# Minibinder design review: an FHA domain-containing protein

The target was the FHA domain-containing protein from Pycnococcus provasolii.

Target sequence: MISSTRCGFPSKNNVAAHPRRLCRPRLTLEKAASARCLRTSALRLIPSGSGDCGHLYDDPSECPTLPDIITLPDAGTSLLVGREVDGEGCIALPTVSGVHARVDVSGNGGVTVTDLDSTNGTYVENDTCDANRPTPLQVGKTVTFGDPFLAKFTLVDDSE

Starting binder sequence: SDELEELMEQQLQNYERRLRRQGFDEEIYEDYKELADLLESYRRNGYKNVDYSKLRRQIRKFYQ

Predicted complex (target, then binder):
Amino acid sequence: MISSTRCGFPSKNNVAAHPRRLCRPRLTLEKAASARCLRTSALRLIPSGSGDCGHLYDDPSECPTLPDIITLPDAGTSLLVGREVDGEGCIALPTVSGVHARVDVSGNGGVTVTDLDSTNGTYVENDTCDANRPTPLQVGKTVTFGDPFLAKFTLVDDSE
Amino acid sequence: SDELEELMEQQLQNYERRLRRQGFDEEIYEDYKELADLLESYRRNGYKNVDYSKLRRQIRKFYQ
């Protein structure tokens, strides 16, 4: 298990190992509920915290960059979010749990966030999510994965 | 200062969540009180002269 399963201490991509069958869509019976829908990849989590890191570091030059935009998966599917999660949901910050939360996109494009018993909590706007219970997240609202400076995101919908 | 207040309020909620899940724990409760007192102090002085070393010590208890 050598080099392929980390999300990163500031290194990008390179997950890969075996010819995968992880999140690969198939033409068989598997499908997001509306795979034909033009709106299936328009939902994104845009980082919206300030990026200040004085709560973590004395020296501003040690401040990590804000996470990348997180593109949510097709309707009917889910995305894990966390410090040790591979791929799109990776947030490599010490204040984020290794497997912090799960984001679910319903067949109709609705979004829920489920905190997976994270150490620092998951928050929709400023309200704590109950562990292991889905909480609706509406377009224009924020979700925070433990750190409102560095891991707060706003849900946006670019389809319309 | 908005994000600082947000962080501190969220961490107070997180302490409350931990106390609910684990039952009463004097060490967790004392840490909760210390953070609550710190937030009250910053609110009273308008977030002037925030002691980030104190804040970092409090937050470090939640590092993964």

All structures and binding outcomes here were computed, and no affinity measurements support them.

## 1. N14A

In helix 1 of the starting binder, Asn14 hydrogen-bonded to the backbone of target Thr119 and rested against Asn120. With alanine there, predicted binding was much weaker. The mutant could not be placed reliably, probably because a methyl group cannot replace an amide's hydrogen bond to this loop.

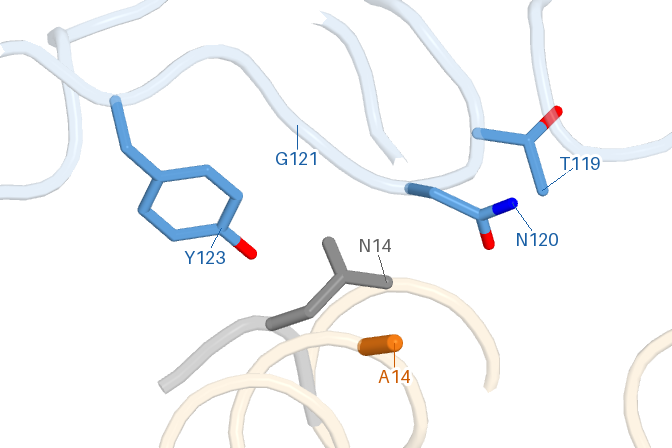
N14A near target Thr119 and Asn120, with the old side chain gray, the new one orange and target residues blue. Only one of the repeated predictions is pictured each time, with dashes for its possible hydrogen bonds; some don't hold up in repeat predictions, and the text doesn't count them.

## 2. E6W

Tryptophan replaced binder Glu6, which lay against target Pro148 and formed a salt bridge with Lys152. The mutation was expected to hurt badly. No dependable complex emerged, and either the lost charge pair or the bulky ring could have been responsible.

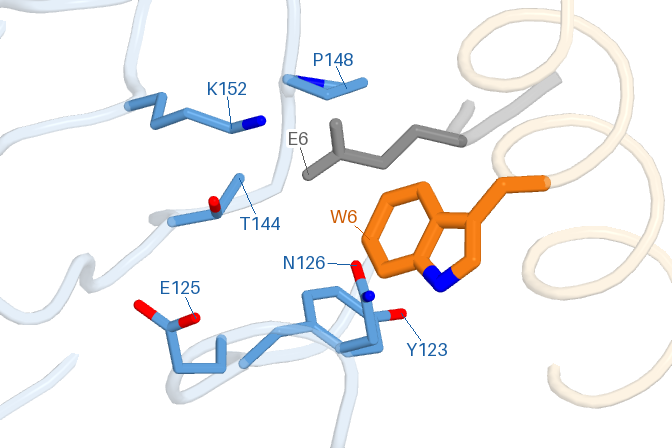
E6W beside target Pro148 and Lys152.

## 3. E3K, L7F, R56K

Binder Glu3 hydrogen-bonded to target Ser50, binder Leu7 sat against target His55, Pro148 and Phe149, and Arg56 in binder helix 3 paired with target Asp58. Changing all three left predicted binding far weaker and the pose uncertain. Crowding by phenylalanine or lost hydrogen bonds may have contributed, but the effects could not be separated.

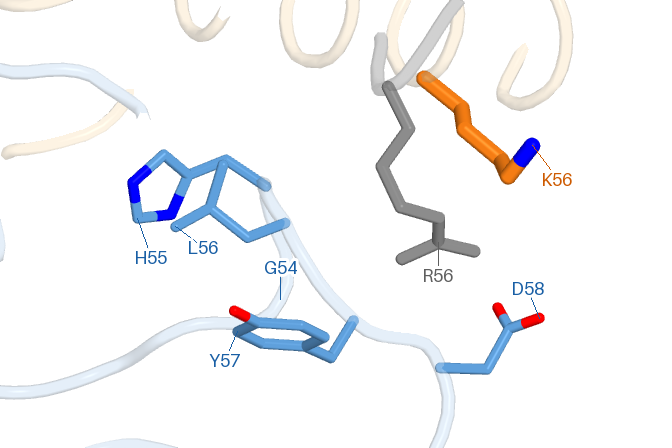
R56K laid onto the earlier pose, beside target Gly54 through Asp58.

## 4. Q13T

Binder Gln13 reached from helix 1 to hydrogen-bond with target Asn126 and Thr128. Threonine made predicted binding much weaker, and no clear binding mode remained. Its short, β-branched side chain may have both fallen short of the target loop and destabilized the helix.

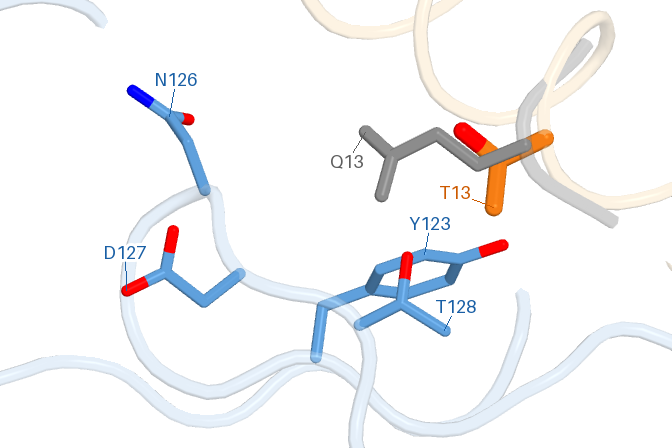
Q13T near target Asn126 and Thr128.

## 5. R21N

Farther along helix 1, binder Arg21 formed a salt bridge with target Asp117. With asparagine, predicted binding was stronger, and this mutant became the current lead. Asn21 only grazed target Ala131, but binder Gln10 gained a hydrogen bond to target Asn126, and binder Arg20 a salt bridge to target Asp130. These indirect gains may have outweighed the lost pair.

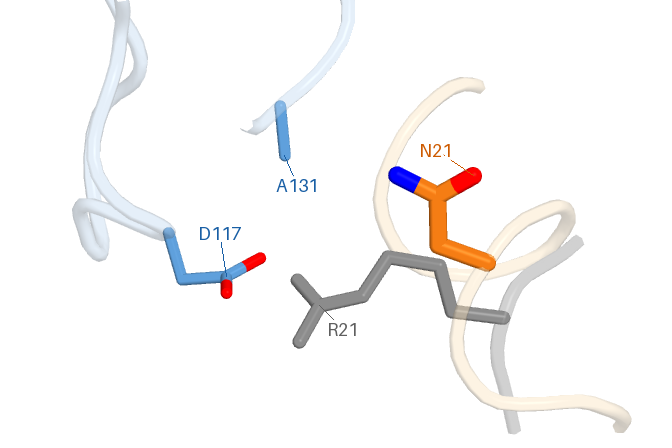
R21N with target Asp117 and Ala131.

## 6. Q10L, N14H, R56F

In the current lead, binder Gln10 contacted target Tyr123, Asn126 and Pro148, binder Asn14 held the target's Thr119 backbone, and binder Arg56 now paired with target Asp52. Together, the replacements were expected to hurt severely. The complex was poorly defined, plausibly because polar contacts on two helices were disturbed at once.

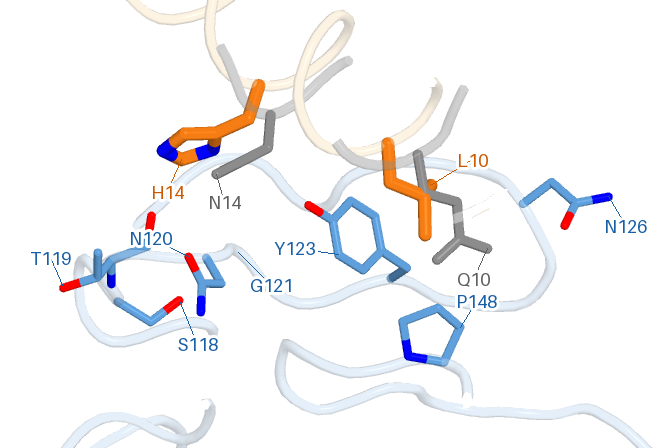
Q10L and N14H near target Thr119, Asn120, Tyr123 and Asn126.

## 7. E3F, N14Q, R56S

This mutant changed binder Glu3, which touched target Phe149 near the like-charged Asp52, along with binder Asn14 and Arg56, the partners of target Thr119 and Asp52. Predicted binding became far weaker, with no trustworthy pose. Any relief of charge repulsion was perhaps outweighed by lengthening the amide and removing the arginine.

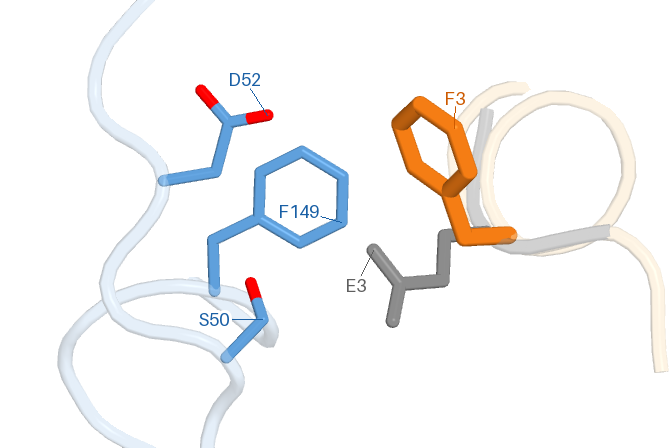
E3F laid onto the earlier pose, near target Ser50, Asp52 and Phe149.

## 8. R17I, R56N

Binder Arg17 paired with target Asp115 and hydrogen-bonded to the Ser118 backbone, while binder Arg56 paired with target Asp52. Replacing both was expected to hurt greatly. The binder found no convincing position, consistent with these acidic loops favoring positive partners, though neither mutation was tested alone.

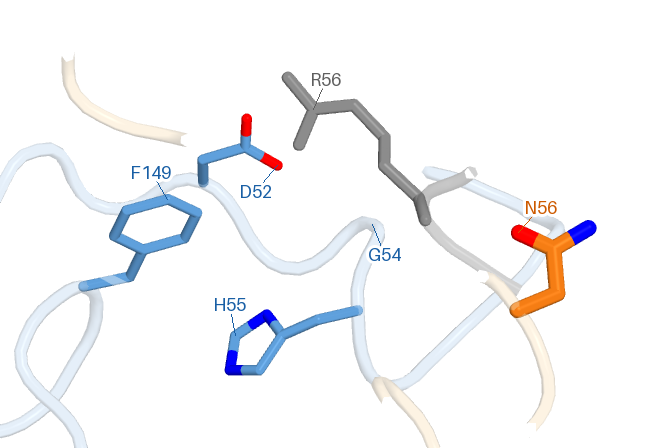
R56N laid onto the earlier pose, near target Asp52 and Gly54.

## 9. Y63E

Tyr63, in the binder's C-terminal loop, leaned on target Thr95. Glutamate gave much weaker predicted binding and an unresolved pose. The mutation probably removed useful ring packing while bringing negative charge toward an already acidic target.

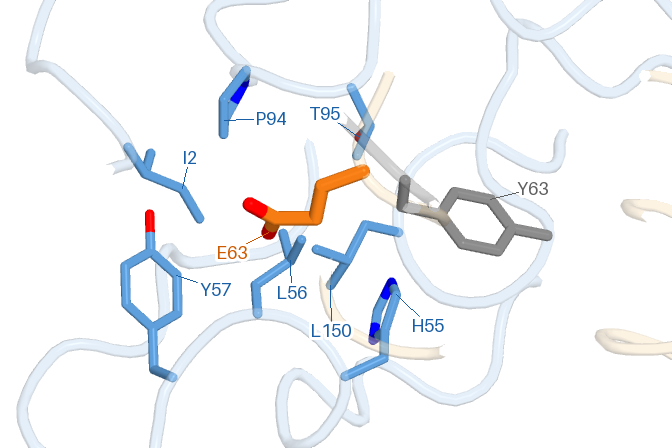
Y63E laid onto the earlier pose, near target Leu56, Pro94 and Thr95.

## 10. L4K

Near the start of helix 1, binder Leu4 lay against target Phe149. Predicted binding was far weaker with lysine. No reliable arrangement was found, suggesting that this aromatic patch needed a less polar neighbor.

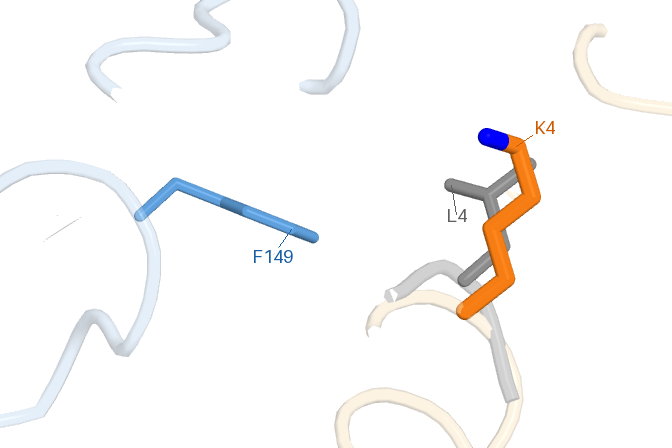
L4K beside target Phe149.

## 11. Q10R, R57M

Binder Gln10 touched target Tyr123 and Pro148 and hydrogen-bonded to Asn126, whereas binder Arg57 only brushed target Asp58. The two mutations were expected to hurt substantially. Arg10 stayed against target Tyr123 and bonded to the Glu125 backbone, Met57 made no lasting contact, and binder Gln13 lost its bonds to the target backbone. Accommodating arginine may have disturbed this part of helix 1, although R57M could also have contributed.

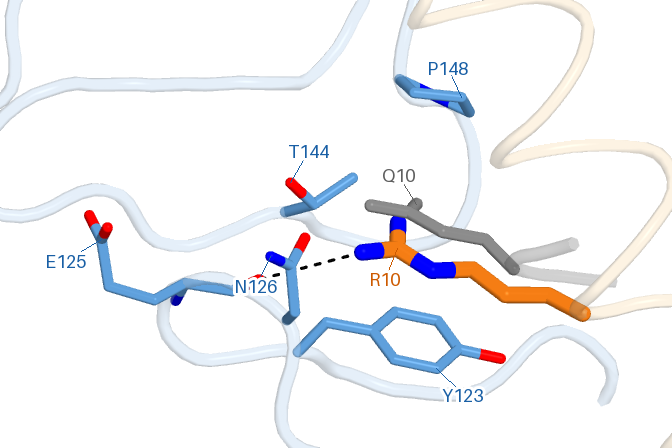
Q10R among target Tyr123, Glu125 and Asn126.

## 12. Q13H, Q64N

Binder Gln13 hydrogen-bonded to the backbone of target Asn126 and Thr128, while the binder's terminal Gln64 had no consistent partner. The double mutant showed stronger predicted binding and became the current lead, retaining R21N.

His13 merely skimmed target Thr128, but binder Asn64 hydrogen-bonded to target Ser97 and Thr119. The pose shifted, bringing binder Tyr52 and Leu55 against target His55, while binder Arg17 and Arg20 lost salt bridges and Gln10 lost its bond to target Asn126. Better seating of helix 3 and the tail may have compensated, though neither mutation could be credited alone.

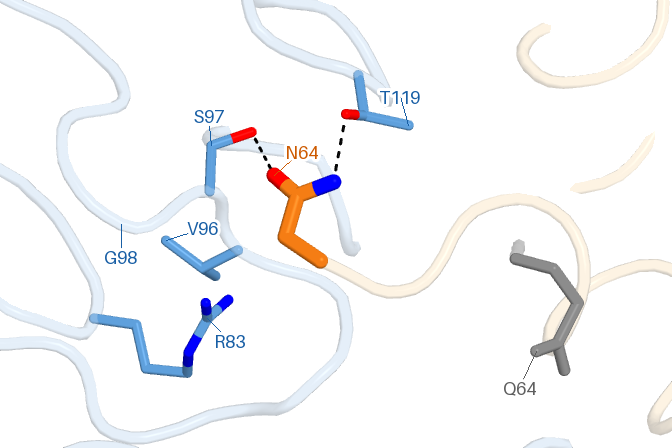
Q64N near target Ser97 and Thr119, with the old binder laid onto the new pose.

## 13. N14S, R60F

Binder Asn14 now rested on target Asn120, and binder Arg60 lightly touched target Leu56. After both were replaced, predicted binding was much weaker and the placement uncertain. Serine may have been too short for the loop, echoing N14A, but the added phenylalanine remained another possible cause.

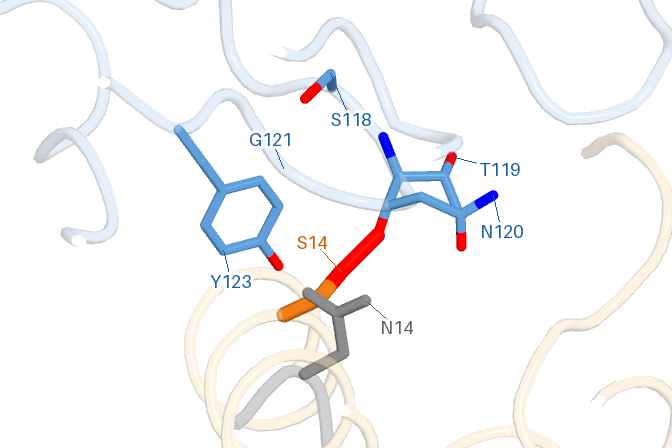
N14S beside target Thr119 and Asn120.

## 14. Y63E

This mutation recurred in the shifted pose, where binder Tyr63 lay against target Leu56 and Pro94. Again it was expected to hurt badly, and no credible complex formed. The same result in two backgrounds suggested that this patch preferred a ring to a carboxylate.

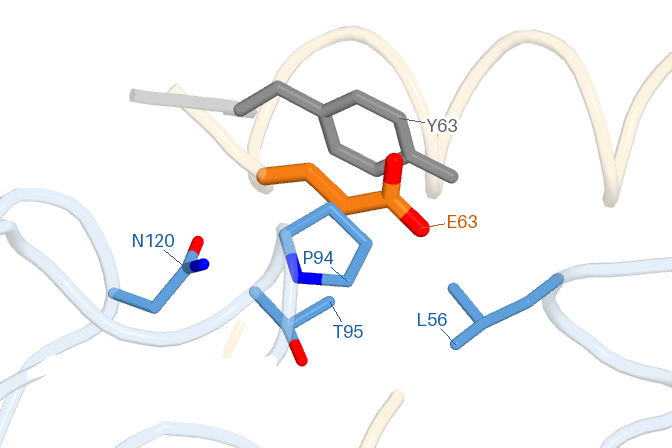
Y63E laid onto the earlier pose, beside target Leu56 and Pro94.

## 15. L4Y, Q10M, N21R

Binder Leu4 touched target Phe149, binder Gln10 contacted target Tyr123, and binder Asn21 had no regular partner. With these mutations, predicted binding was far stronger, making this mutant the current lead.

Tyr4 kept the Phe149 contact, Met10 spread across target Tyr123, Gly146 and Pro148, and the restored binder Arg21 paired with target Asp117. Flexible, nonpolar methionine plausibly suited the surface between those rings. No mutation was isolated, however, and the earlier gain from R21N suggested that arginine's value depended on its surroundings.

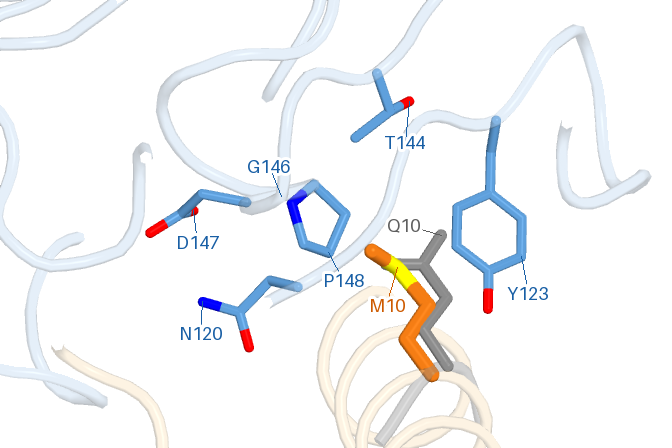
Q10M among target Tyr123, Gly146 and Pro148.

## 16. Q11T

Gln11 in binder helix 1 hydrogen-bonded to target Asn120. Shortening it to threonine was expected to hurt considerably. Thr11 made no persistent contact and the pose moved: despite some new contacts, binder Glu3 lost its bond to the target's Ser50 backbone, and binder Met10 left target Gly146. Glutamine's reach had probably helped hold the helix in position.

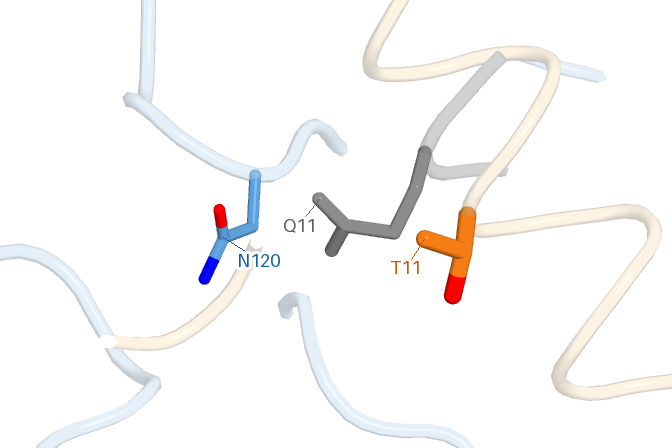
Q11T beside target Asn120.

## 17. E9I, L19K, R21Q

Binder Glu9 and Leu19 had no stable target contacts, while binder Arg21 paired with target Asp117. Predicted binding proved much weaker for the triple mutant. Gln21 kept a hydrogen bond to Asp117, and Ile9 and Lys19 stayed off the interface. Binder Leu7, Asn14 and Phe62 each lost an interaction. The missing salt bridge or altered packing within the binder might have mattered, but the contacts did not settle the cause.

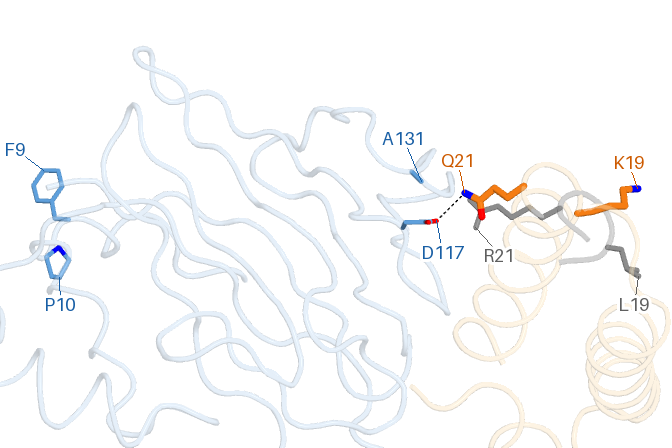
R21Q and L19K with target Phe9, Pro10, Asp117 and Ala131.

## Final design and what the predictions favored

Mutant 15 was the best overall, with far stronger predicted binding than the starting binder and a confidently modelled interface. It carried L4Y, Q10M, Q13H and Q64N, with position 21 back to arginine.

Final binder sequence: SDEYEELMEMQLHNYERRLRRQGFDEEIYEDYKELADLLESYRRNGYKNVDYSKLRRQIRKFYN

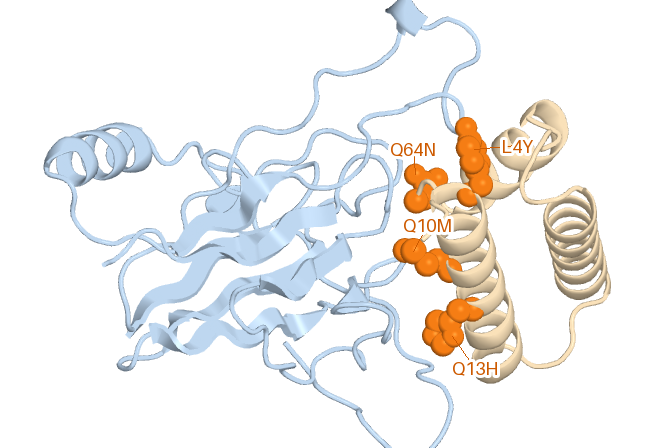
The final complex, with the target pale blue, the binder pale orange and side chains that differ from the start as orange spheres.

The predictions favored nonpolar or aromatic side chains at binder positions 4, 7 and 10, covering target Phe149, Pro148 and Tyr123. Binder Leu55 and Ile59 met target His55, and binder Tyr63 supplied a ring against target Leu56 and Pro94.

At the target's Thr119–Asn120 loop, they favored the amides of binder Gln11 and Asn14, each supported by a single mutation. Complementary charges flanked these contacts: binder Glu6 faced target Lys152, binder Arg17 and Arg21 faced target Asp117, and binder Arg56 faced target Asp58. Support for Arg17 and Arg56 came only from combined mutations, and that for Arg21 was mixed. Binder His13 and Asn64 were favored as a pair.

The changes to avoid, on these predictions, were lysine at binder position 4, tryptophan at 6, threonine at 11 or 13, and glutamate at 63. Every mutant that replaced binder Asn14 or Arg56 also had much weaker predicted binding, making both sensible residues to keep.